# Fitting an antibody to a spore coat protein U/FanG domain

A surface rich in glycine, serine and threonine poses a chemical problem: it offers little hydrocarbon to bury, and its polar groups already hydrogen-bond with water. Such is the site considered here, on a bacterial spore coat protein U/FanG domain-containing protein. All structures and binding effects below are computed, and none is measured in a laboratory.

Target sequence: MVRRFNIGSALLVAGSLFASVATPMAAMASTASSNLSVSASVSPSCTISTSALSFGSYDPVSANTSLALNGTGSVTTTCTNGASATIILDQGSNPSGGSSNAAPLRMMSNGSGNNLSYALYQDSARTTTWGNTAGTGLGVIGSGTSQTNTIYGSIAGGQNVPVGNYSDTVVATISF

Starting antibody Fv: VH: EVQLVESGGGLVQPGKSLKLSCEASGFTLDQLLNHWVRQAPGRGLESVAYIGDNVSHTKYADAVKGRFTVSRDNAKNLLFLQMNILKSEDTAMYYCARFGGPIDYWGQGTMVTVSS VL: DIQMTQSPSSLPASLGDRVTINCQASQDVNNNLNWYQQKPGKAPKLLIYYANKLADGVPSRFSGSGSGRDSSFTISSLESEDIGSYYCQQTKRLPLTFGPGTKLEIK

Here is the predicted structure of the unmutated complex.
Amino acid sequence: MVRRFNIGSALLVAGSLFASVATPMAAMASTASSNLSVSASVSPSCTISTSALSFGSYDPVSANTSLALNGTGSVTTTCTNGASATIILDQGSNPSGGSSNAAPLRMMSNGSGNNLSYALYQDSARTTTWGNTAGTGLGVIGSGTSQTNTIYGSIAGGQNVPVGNYSDTVVATISF
Amino acid sequence: EVQLVESGGGLVQPGKSLKLSCEASGFTLDQLLNHWVRQAPGRGLESVAYIGDNVSHTKYADAVKGRFTVSRDNAKNLLFLQMNILKSEDTAMYYCARFGGPIDYWGQGTMVTVSS
Amino acid sequence: DIQMTQSPSSLPASLGDRVTINCQASQDVNNNLNWYQQKPGKAPKLLIYYANKLADGVPSRFSGSGSGRDSSFTISSLESEDIGSYYCQQTKRLPLTFGPGTKLEIK
């Protein structure tokens, strides 16, 4: 079919014949466009909540004469996807002398002048203190969904304190 | 098109310093967390340093704390890693990486060799 | 720190094989787990993010699954271009940590 129109005819005729055939359809294909710039921003945002850490019964005379009493609580955060944040724990309401934000010395109180020392850690082996500074807090990255991290607690053995109930309040903060 | 190009690697003696650079194009560094990852020859990947959208928010691997400093020049779209008091165990390919949830873009790497 | 392990460390396989690589975290990482491919002499490349999501431009023969402490990566039918090392990575806690890698070889 192509050979019946000769190469010269096809080149010469291609311009003419295609122009004739395309006239009505080309009019329907006319368009104009312009870009609309659309923008938004997403800022980092975090929420934080905690579950209680309860040690239960501390027995400095028998079970805990030399063995620590361990317990766990948790902190739950939801941060914007990709946000870098640090979870810090304050020194509590009953810090011991020499306590600092970088090296907390936390105590529970019975409200009558008696204190029971305890520690809070970032790891299950209880080797990394959970402090109240950027360098001593727990670094996390947001995923846009809820993330839970365990707070590891320990009451050292051999603390001879009066019978009673001992408590403390620790403020957990997420810095982002 | 997103690109990350590292430079500044080389041979250096123990105890000396070296500064790595990463040039970003196709995005601005202050929009995302930026990251240095290294790989010792024949070894796996190791995170080294992070800098967030706020240049005051930086984090380091324990192995490099106090010796390495990450920084950023937003006007030039450059990420830096200042490496001081270099040790033989710092010998590695150093990658610049963009963190958008995963590391979605990596540079080609720049080789740092620490030997006497 | 969250430690990551991978198995196997080396994996000889034939073209067309189904290949599975396992990753375990020392603690729960939810779905905050990524997989990277590193071809010899090249930078790593993202394959899978959030445990099971395929990165843009990655062939559908690659997939990921799992959550919590245990995740896996699968190539449904091995191709010659898939040779290289494969790394998992957790992104729940800083520092971000990688698995030790799995070297995939054609036998």

Numbering is sequential along each chain, and binder residues are labelled heavy or light. Each mutant is made from, and compared with, the best design so far. Initially this is the starting design, which has no reliable placement on the target.

## Mutant 1

Heavy Asp53Arg is predicted to leave the stability of the complex about unchanged. The swap reverses a charge in CDR-H2, but the placement remains uncertain, and it is not kept.

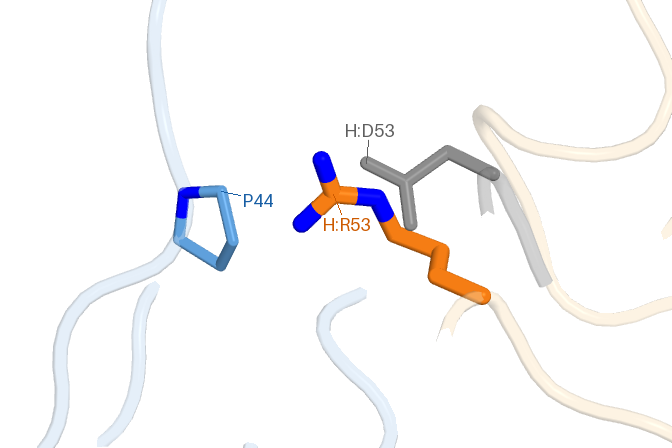
Heavy Asp53Arg with target Pro44, showing the old side chain in gray, the new in orange and the target in blue. These views use one predicted model apiece and draw its polar contacts as dashes; only those that persist from model to model count as bonds in the text.

## Mutant 2

For heavy Gly52Phe, computed binding shows a loss relative to the starting design. An aromatic ring replaces a flexible CDR-H2 glycine, but there are no dependable contacts to explain the cost.

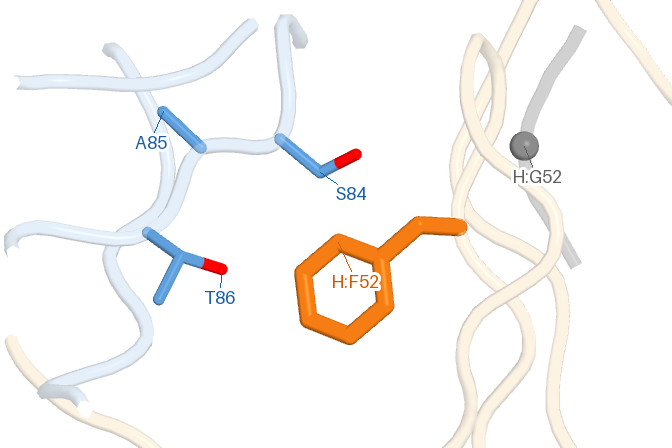
Heavy Gly52Phe with target Ser84, Ala85 and Thr86.

## Mutant 3

Light Lys92Gln, as modeled, appears to leave binding essentially unaffected. The neutral CDR-L3 amide hydrogen-bonds to target Asn149 and the backbone of target Thr148. These contacts bring no evident advantage, and the starting design stays.

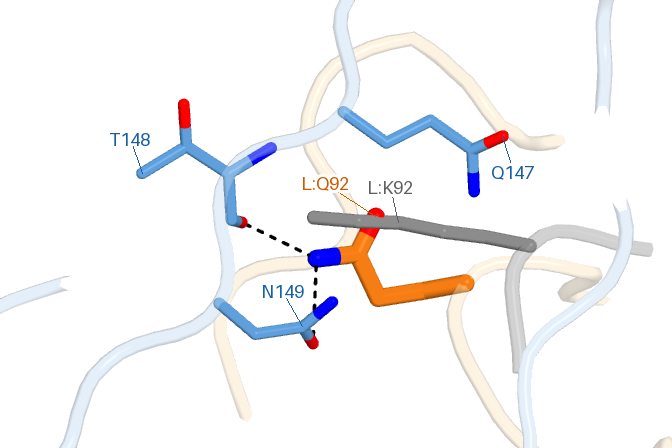
Light Lys92Gln with target Gln147, Thr148 and Asn149.

## Mutant 4

Heavy Lys59Leu, light Lys92Gln and light Arg93Leu together are predicted to destabilize the complex. They strip positive charge from CDR-H2 and CDR-L3, but the placement is unresolved and no single swap can be blamed.

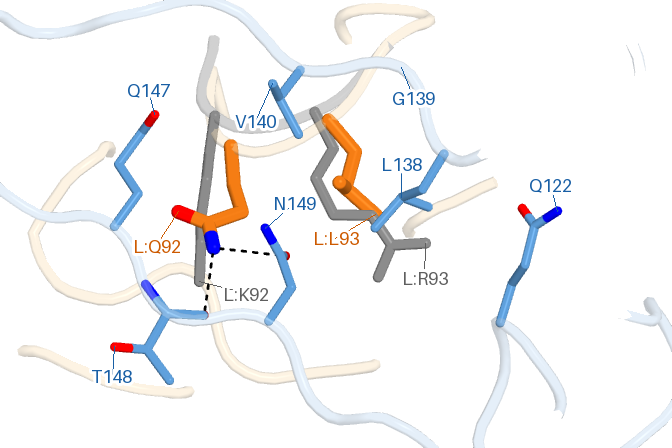
Light Lys92Gln and Arg93Leu with target residues including Gln122, Leu138, Thr148 and Asn149.

## Mutant 5

For heavy Gly52Phe, Asp53Arg and Phe99Tyr together, computed binding shows a large gain, and this becomes the best design so far. The antibody now takes a defined position. In CDR-H2, heavy Phe52 rests on target Ser84 and heavy Arg53 on target Pro44, while heavy Tyr99 in CDR-H3 meets target Ile141. Neither CDR-H2 swap helps alone, which suggests that they depend on each other or on the tyrosine.

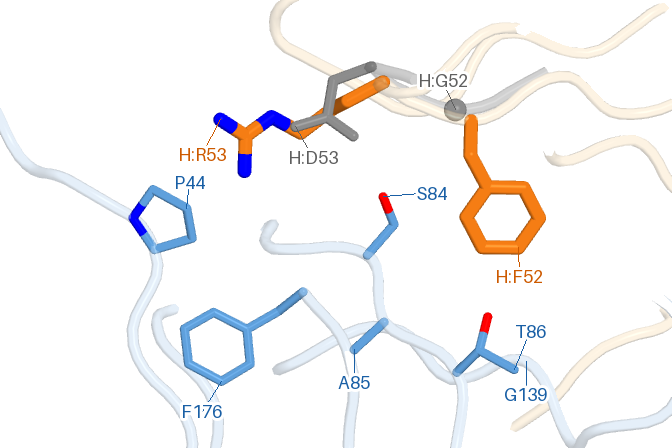
Heavy Gly52Phe and Asp53Arg, with the old binder laid onto the new pose, beside target residues including Pro44, Ser84 and Phe176.

## Mutant 6

Heavy Phe52Gly and Tyr99Phe, modeled with light Lys92Tyr, appear to impair binding. Heavy Gly52 only grazes target Ser84, although heavy Phe99 still meets target Ile141. Light Tyr92 retains the bond to the target Thr148 backbone, and adds packing and a bond from its own backbone to target Gln147. Heavy His57 shifts its packing from target Ala134 to Ser175, where it also hydrogen-bonds, and light Leu96 leaves target Ile141. The lost packing may outweigh the additions, but the swaps cannot be separated.

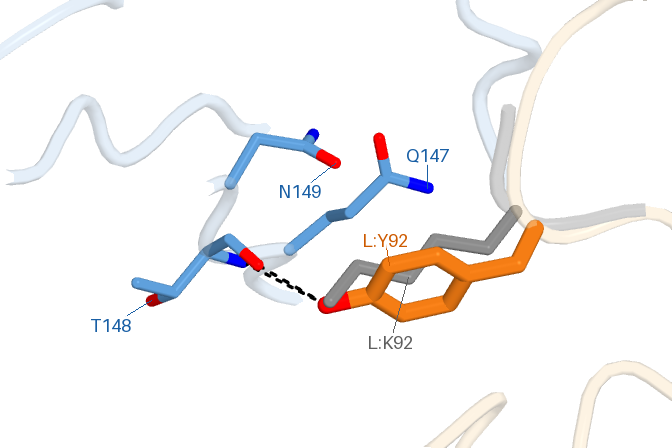
Light Lys92Tyr with target Gln147, Thr148 and Asn149.

## Mutant 7

Heavy Arg53Asp is predicted to destabilize the complex greatly. Arginine lies against target Pro44, whereas with the short, acidic aspartate the antibody has no settled position. Heavy Arg53 thus matters alongside heavy Phe52 and Tyr99, though it is neutral in the starting design. Its reach may be useful only with their support.

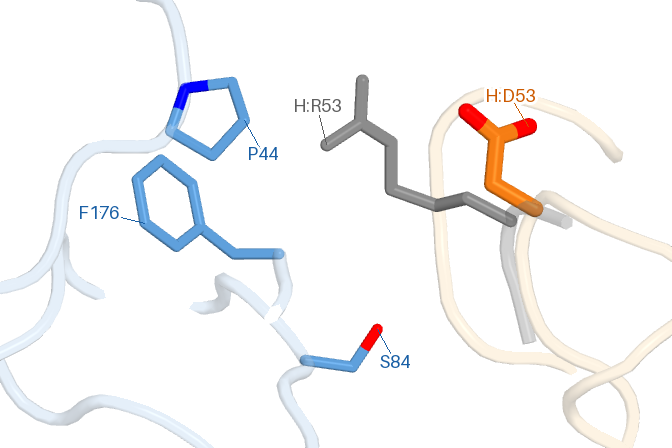
Heavy Arg53Asp, laid onto the earlier design's pose, with target Pro44, Ser84 and Phe176.

## Mutant 8

For light Asn32Ile, the computed result is a large gain in binding, and the swap is carried forward. The CDR-L1 asparagine only brushes target Ser143 and Gln147, whereas isoleucine packs against that serine. Light Lys92 also settles against target Gln147, while light Arg93 loses a hydrogen bond to target Asn149. Isoleucine plausibly fills the space without the cost of drawing an amide out of water.

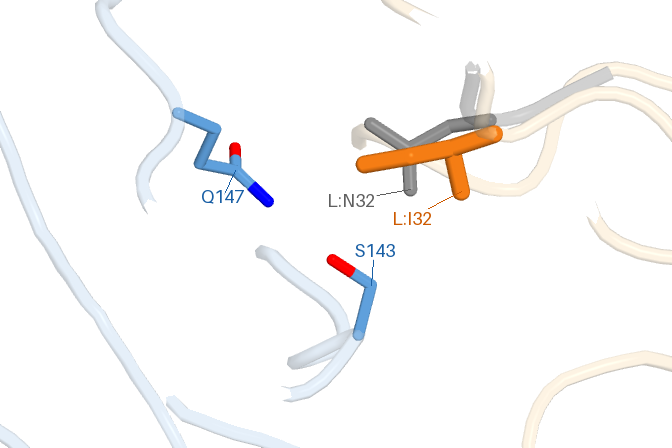
Light Asn32Ile with target Ser143 and Gln147.

## Mutant 9

Heavy Leu32Asp, light Asn30Gly and light Leu96Phe, modeled together, appear to impair binding severely. Beforehand, heavy Leu32 in CDR-H1 skims target Gly82, light Asn30 in CDR-L1 skims target Gln147, and light Leu96 in CDR-L3 presses on target Ile141. The mutant cannot be placed reliably, and the added charge, flexibility or bulk could each be responsible.

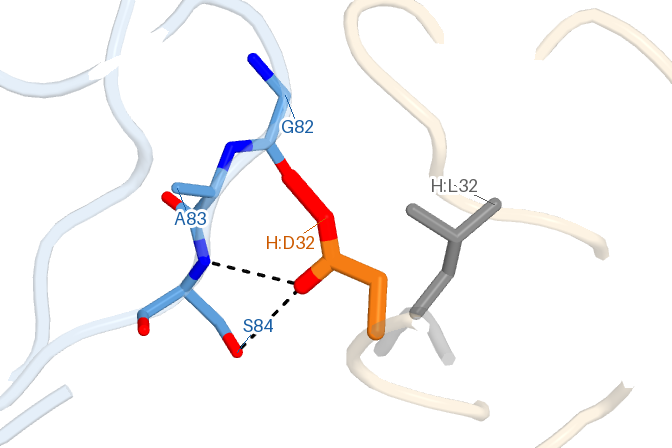
Heavy Leu32Asp with target Gly82, Ala83 and Ser84.

## Mutant 10

Heavy Leu33Asp is expected to destabilize the complex. The CDR-H1 leucine covers target Ser84 and Ile141, while aspartate only hydrogen-bonds to the serine. Heavy Tyr50 gains contact with target Ile141, but light Leu96 loses it. The new bond seems poor compensation for placing a charge beside a hydrophobic side chain.

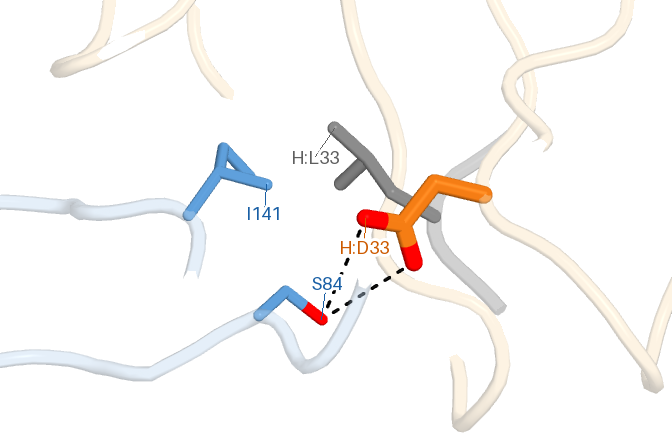
Heavy Leu33Asp with target Ser84 and Ile141.

## Mutant 11

For light Leu96Ala, computed binding shows a loss relative to the best design so far. Leucine reaches target Ile141, whereas alanine makes no lasting contact, presumably because it is too short. Light Leu94 now meets target Ile141, apparently without making up the difference.

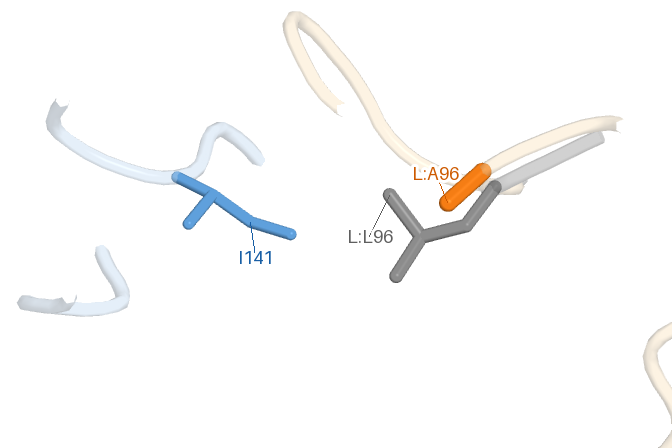
Light Leu96Ala with target Ile141.

## Mutant 12

Light Asn30Ala, Ile32Val and Arg93Pro, modeled together, appear to impair binding greatly. Light position 30 remains marginal to target Gln147, and light Val32 leans on that glutamine instead of target Ser143. Light Pro93 still touches target Leu138 but lacks arginine's bond to the target Gln122 backbone. Light Lys92 loses its packing against target Gln147, while light Gln27 gains a bond to target Tyr152. Proline may also strain CDR-L3, though its share of the loss is unknown.

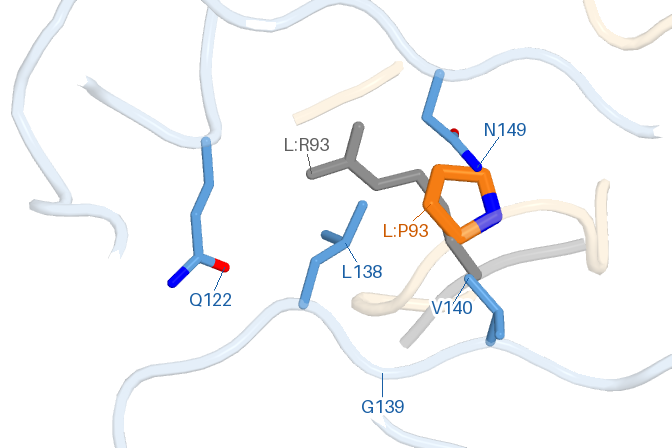
Light Arg93Pro with target residues including Gln122, Leu138 and Asn149.

## Mutant 13

Heavy Gly100Tyr is predicted to destabilize the complex severely. The CDR-H3 glycine lightly touches target Asn81 and Gly82, and with tyrosine the placement becomes uncertain. There may be no room for a ring, or the loop may need glycine's backbone freedom.

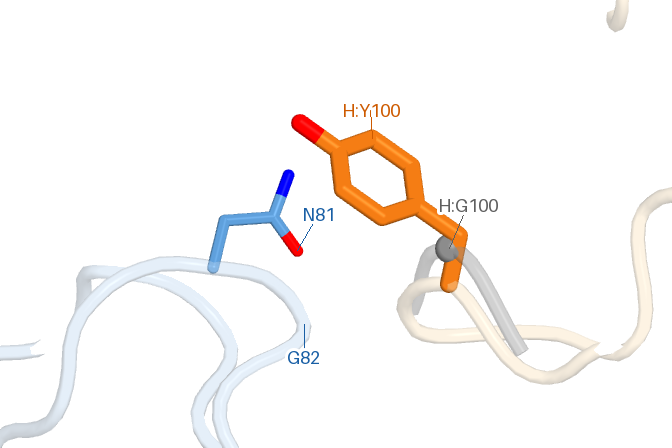
Heavy Gly100Tyr, laid onto the earlier design's pose, with target Asn81 and Gly82.

## Mutant 14

For light Arg93Lys, the computed result is a large loss of binding. Arginine bonds to the target Gln122 backbone and lies against target Leu138, while the lysine mutant has no dependable position. Since the charge is conserved, the likely requirement is arginine's reach or its flat, hydrogen-bonding guanidinium group.

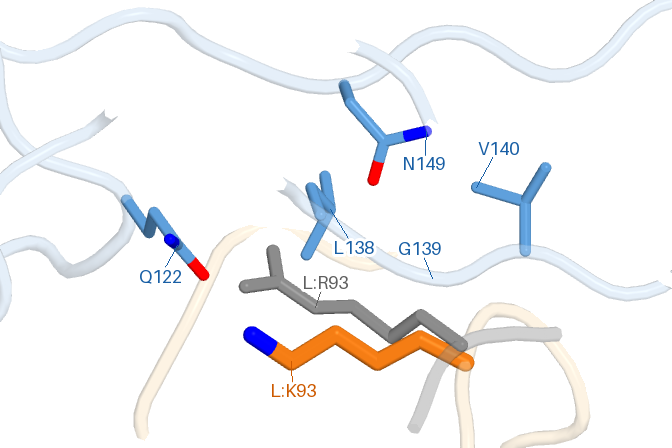
Light Arg93Lys with target residues including Gln122, Leu138 and Gly139.

## Mutant 15

Light Leu96Ile, as modeled, appears to impair binding sharply. Both isomers contact target Ile141, but heavy Leu33 loses its hold on target Ser84. Branching nearer the backbone may disturb the fit across the two chains, although the contacts do not fully explain so large a loss.

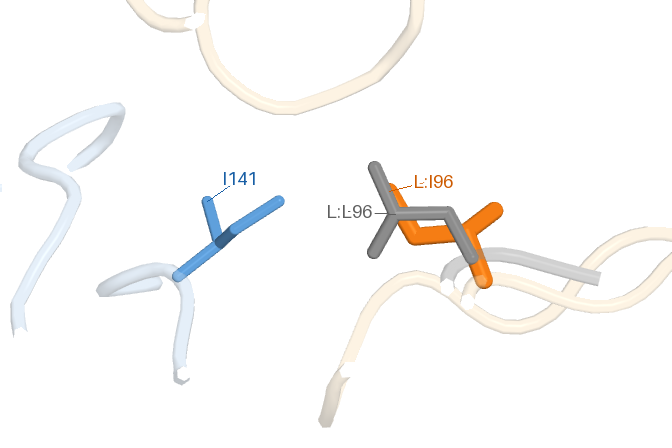
Light Leu96Ile with target Ile141.

## Mutant 16

Heavy Lys59Arg is predicted to stabilize the complex and gives the new best design so far. The CDR-H2 lysine merely grazes target Ala134, Gly135 and Gly137, whereas arginine hydrogen-bonds to the backbones of target Ala134 and Gly137. Its broad guanidinium group probably suits a loop that offers carbonyl oxygens and little side-chain surface.

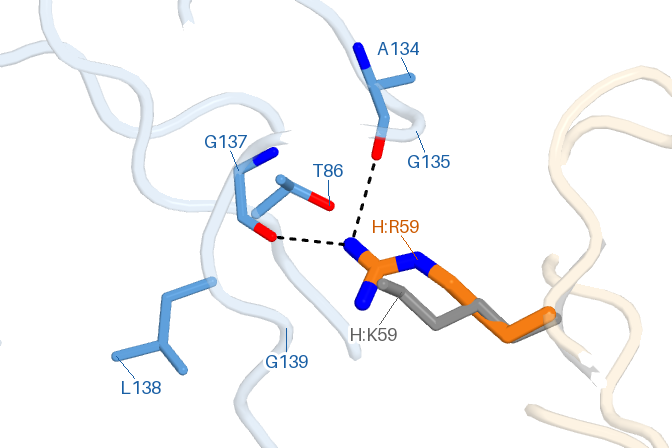
Heavy Lys59Arg with target residues including Ala134, Gly135 and Gly137.

## Mutant 17

For heavy Gly100Ser with light Tyr50Phe and Leu96Ser, computed binding shows a large loss. Heavy Ser100, like glycine, only skims target Asn81 and Gly82. In CDR-L2, light Phe50 keeps contact with target Ser143 but loses tyrosine's hydrogen bond and packing with target Asn81. Light Ser96 no longer reaches target Ile141. New contacts from light Arg93 to target Asn149 and light Leu94 to target Ile141 seem not to compensate. Both light swaps plausibly contribute, though neither is isolated.

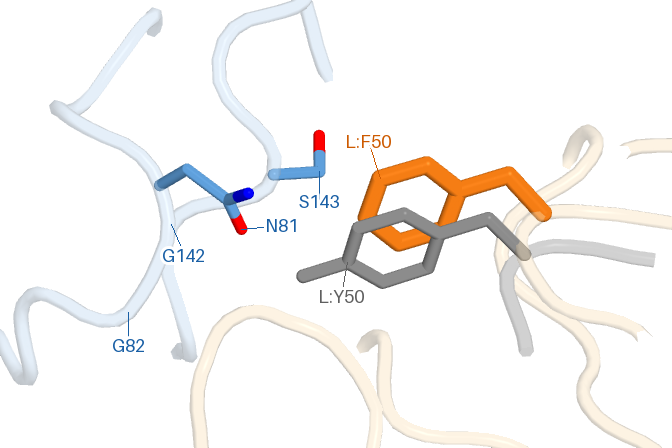
Light Tyr50Phe with target Asn81, Gly82, Gly142 and Ser143.

## The resulting design and the demands of the site

The best design overall is mutant 16, which is predicted to bind far better than the start. It carries heavy Gly52Phe, Asp53Arg, Lys59Arg and Phe99Tyr, together with light Asn32Ile.

Final sequence: VH: EVQLVESGGGLVQPGKSLKLSCEASGFTLDQLLNHWVRQAPGRGLESVAYIFRNVSHTRYADAVKGRFTVSRDNAKNLLFLQMNILKSEDTAMYYCARYGGPIDYWGQGTMVTVSS VL: DIQMTQSPSSLPASLGDRVTINCQASQDVNNILNWYQQKPGKAPKLLIYYANKLADGVPSRFSGSGSGRDSSFTISSLESEDIGSYYCQQTKRLPLTFGPGTKLEIK

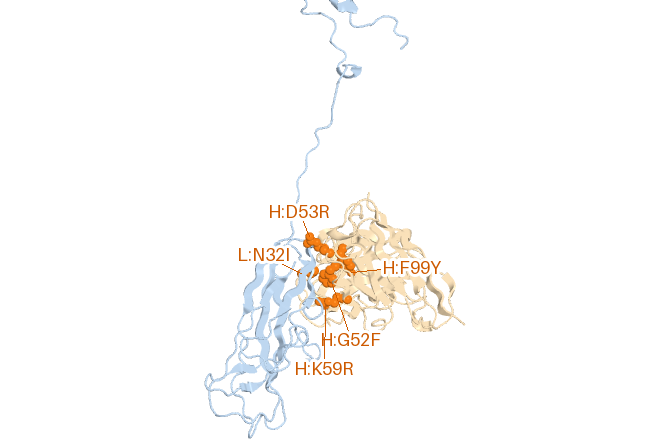
The final complex, with the target in pale blue, the binder in pale orange and the side chains that differ from the start as orange spheres.

The predictions favor nonpolar and aromatic cover around target Ile141, supplied by heavy Leu33, heavy Tyr99 and light Leu96. They also favor hydrophobic packing against polar neighbors: heavy Leu33 and Phe52 on target Ser84, and light Ile32 on target Ser143 and Gln147. Heavy Phe52, Arg53 and Tyr99 are best kept as a set, since their benefit is seen in combination.

Most modeled hydrogen bonds go to the target's backbone. Arginine is favored over lysine at heavy 59, which reaches target Ala134 and Gly137, and at light 93, which reaches target Gln122. Heavy His57 also bonds to target Ala134, and light Lys92 to target Thr148. The main chains of light Lys92 and Leu94 pair with those of target Ile141 and Gly139, respectively, while light Tyr50 engages target Asn81.

The predictions argue against aspartate at heavy 33 or 53, a bulky ring at heavy 100, and a shortened or differently branched side chain at light 96. Even conservative swaps deserve caution here, because preserving charge or hydrophobicity does not ensure that the fit is preserved.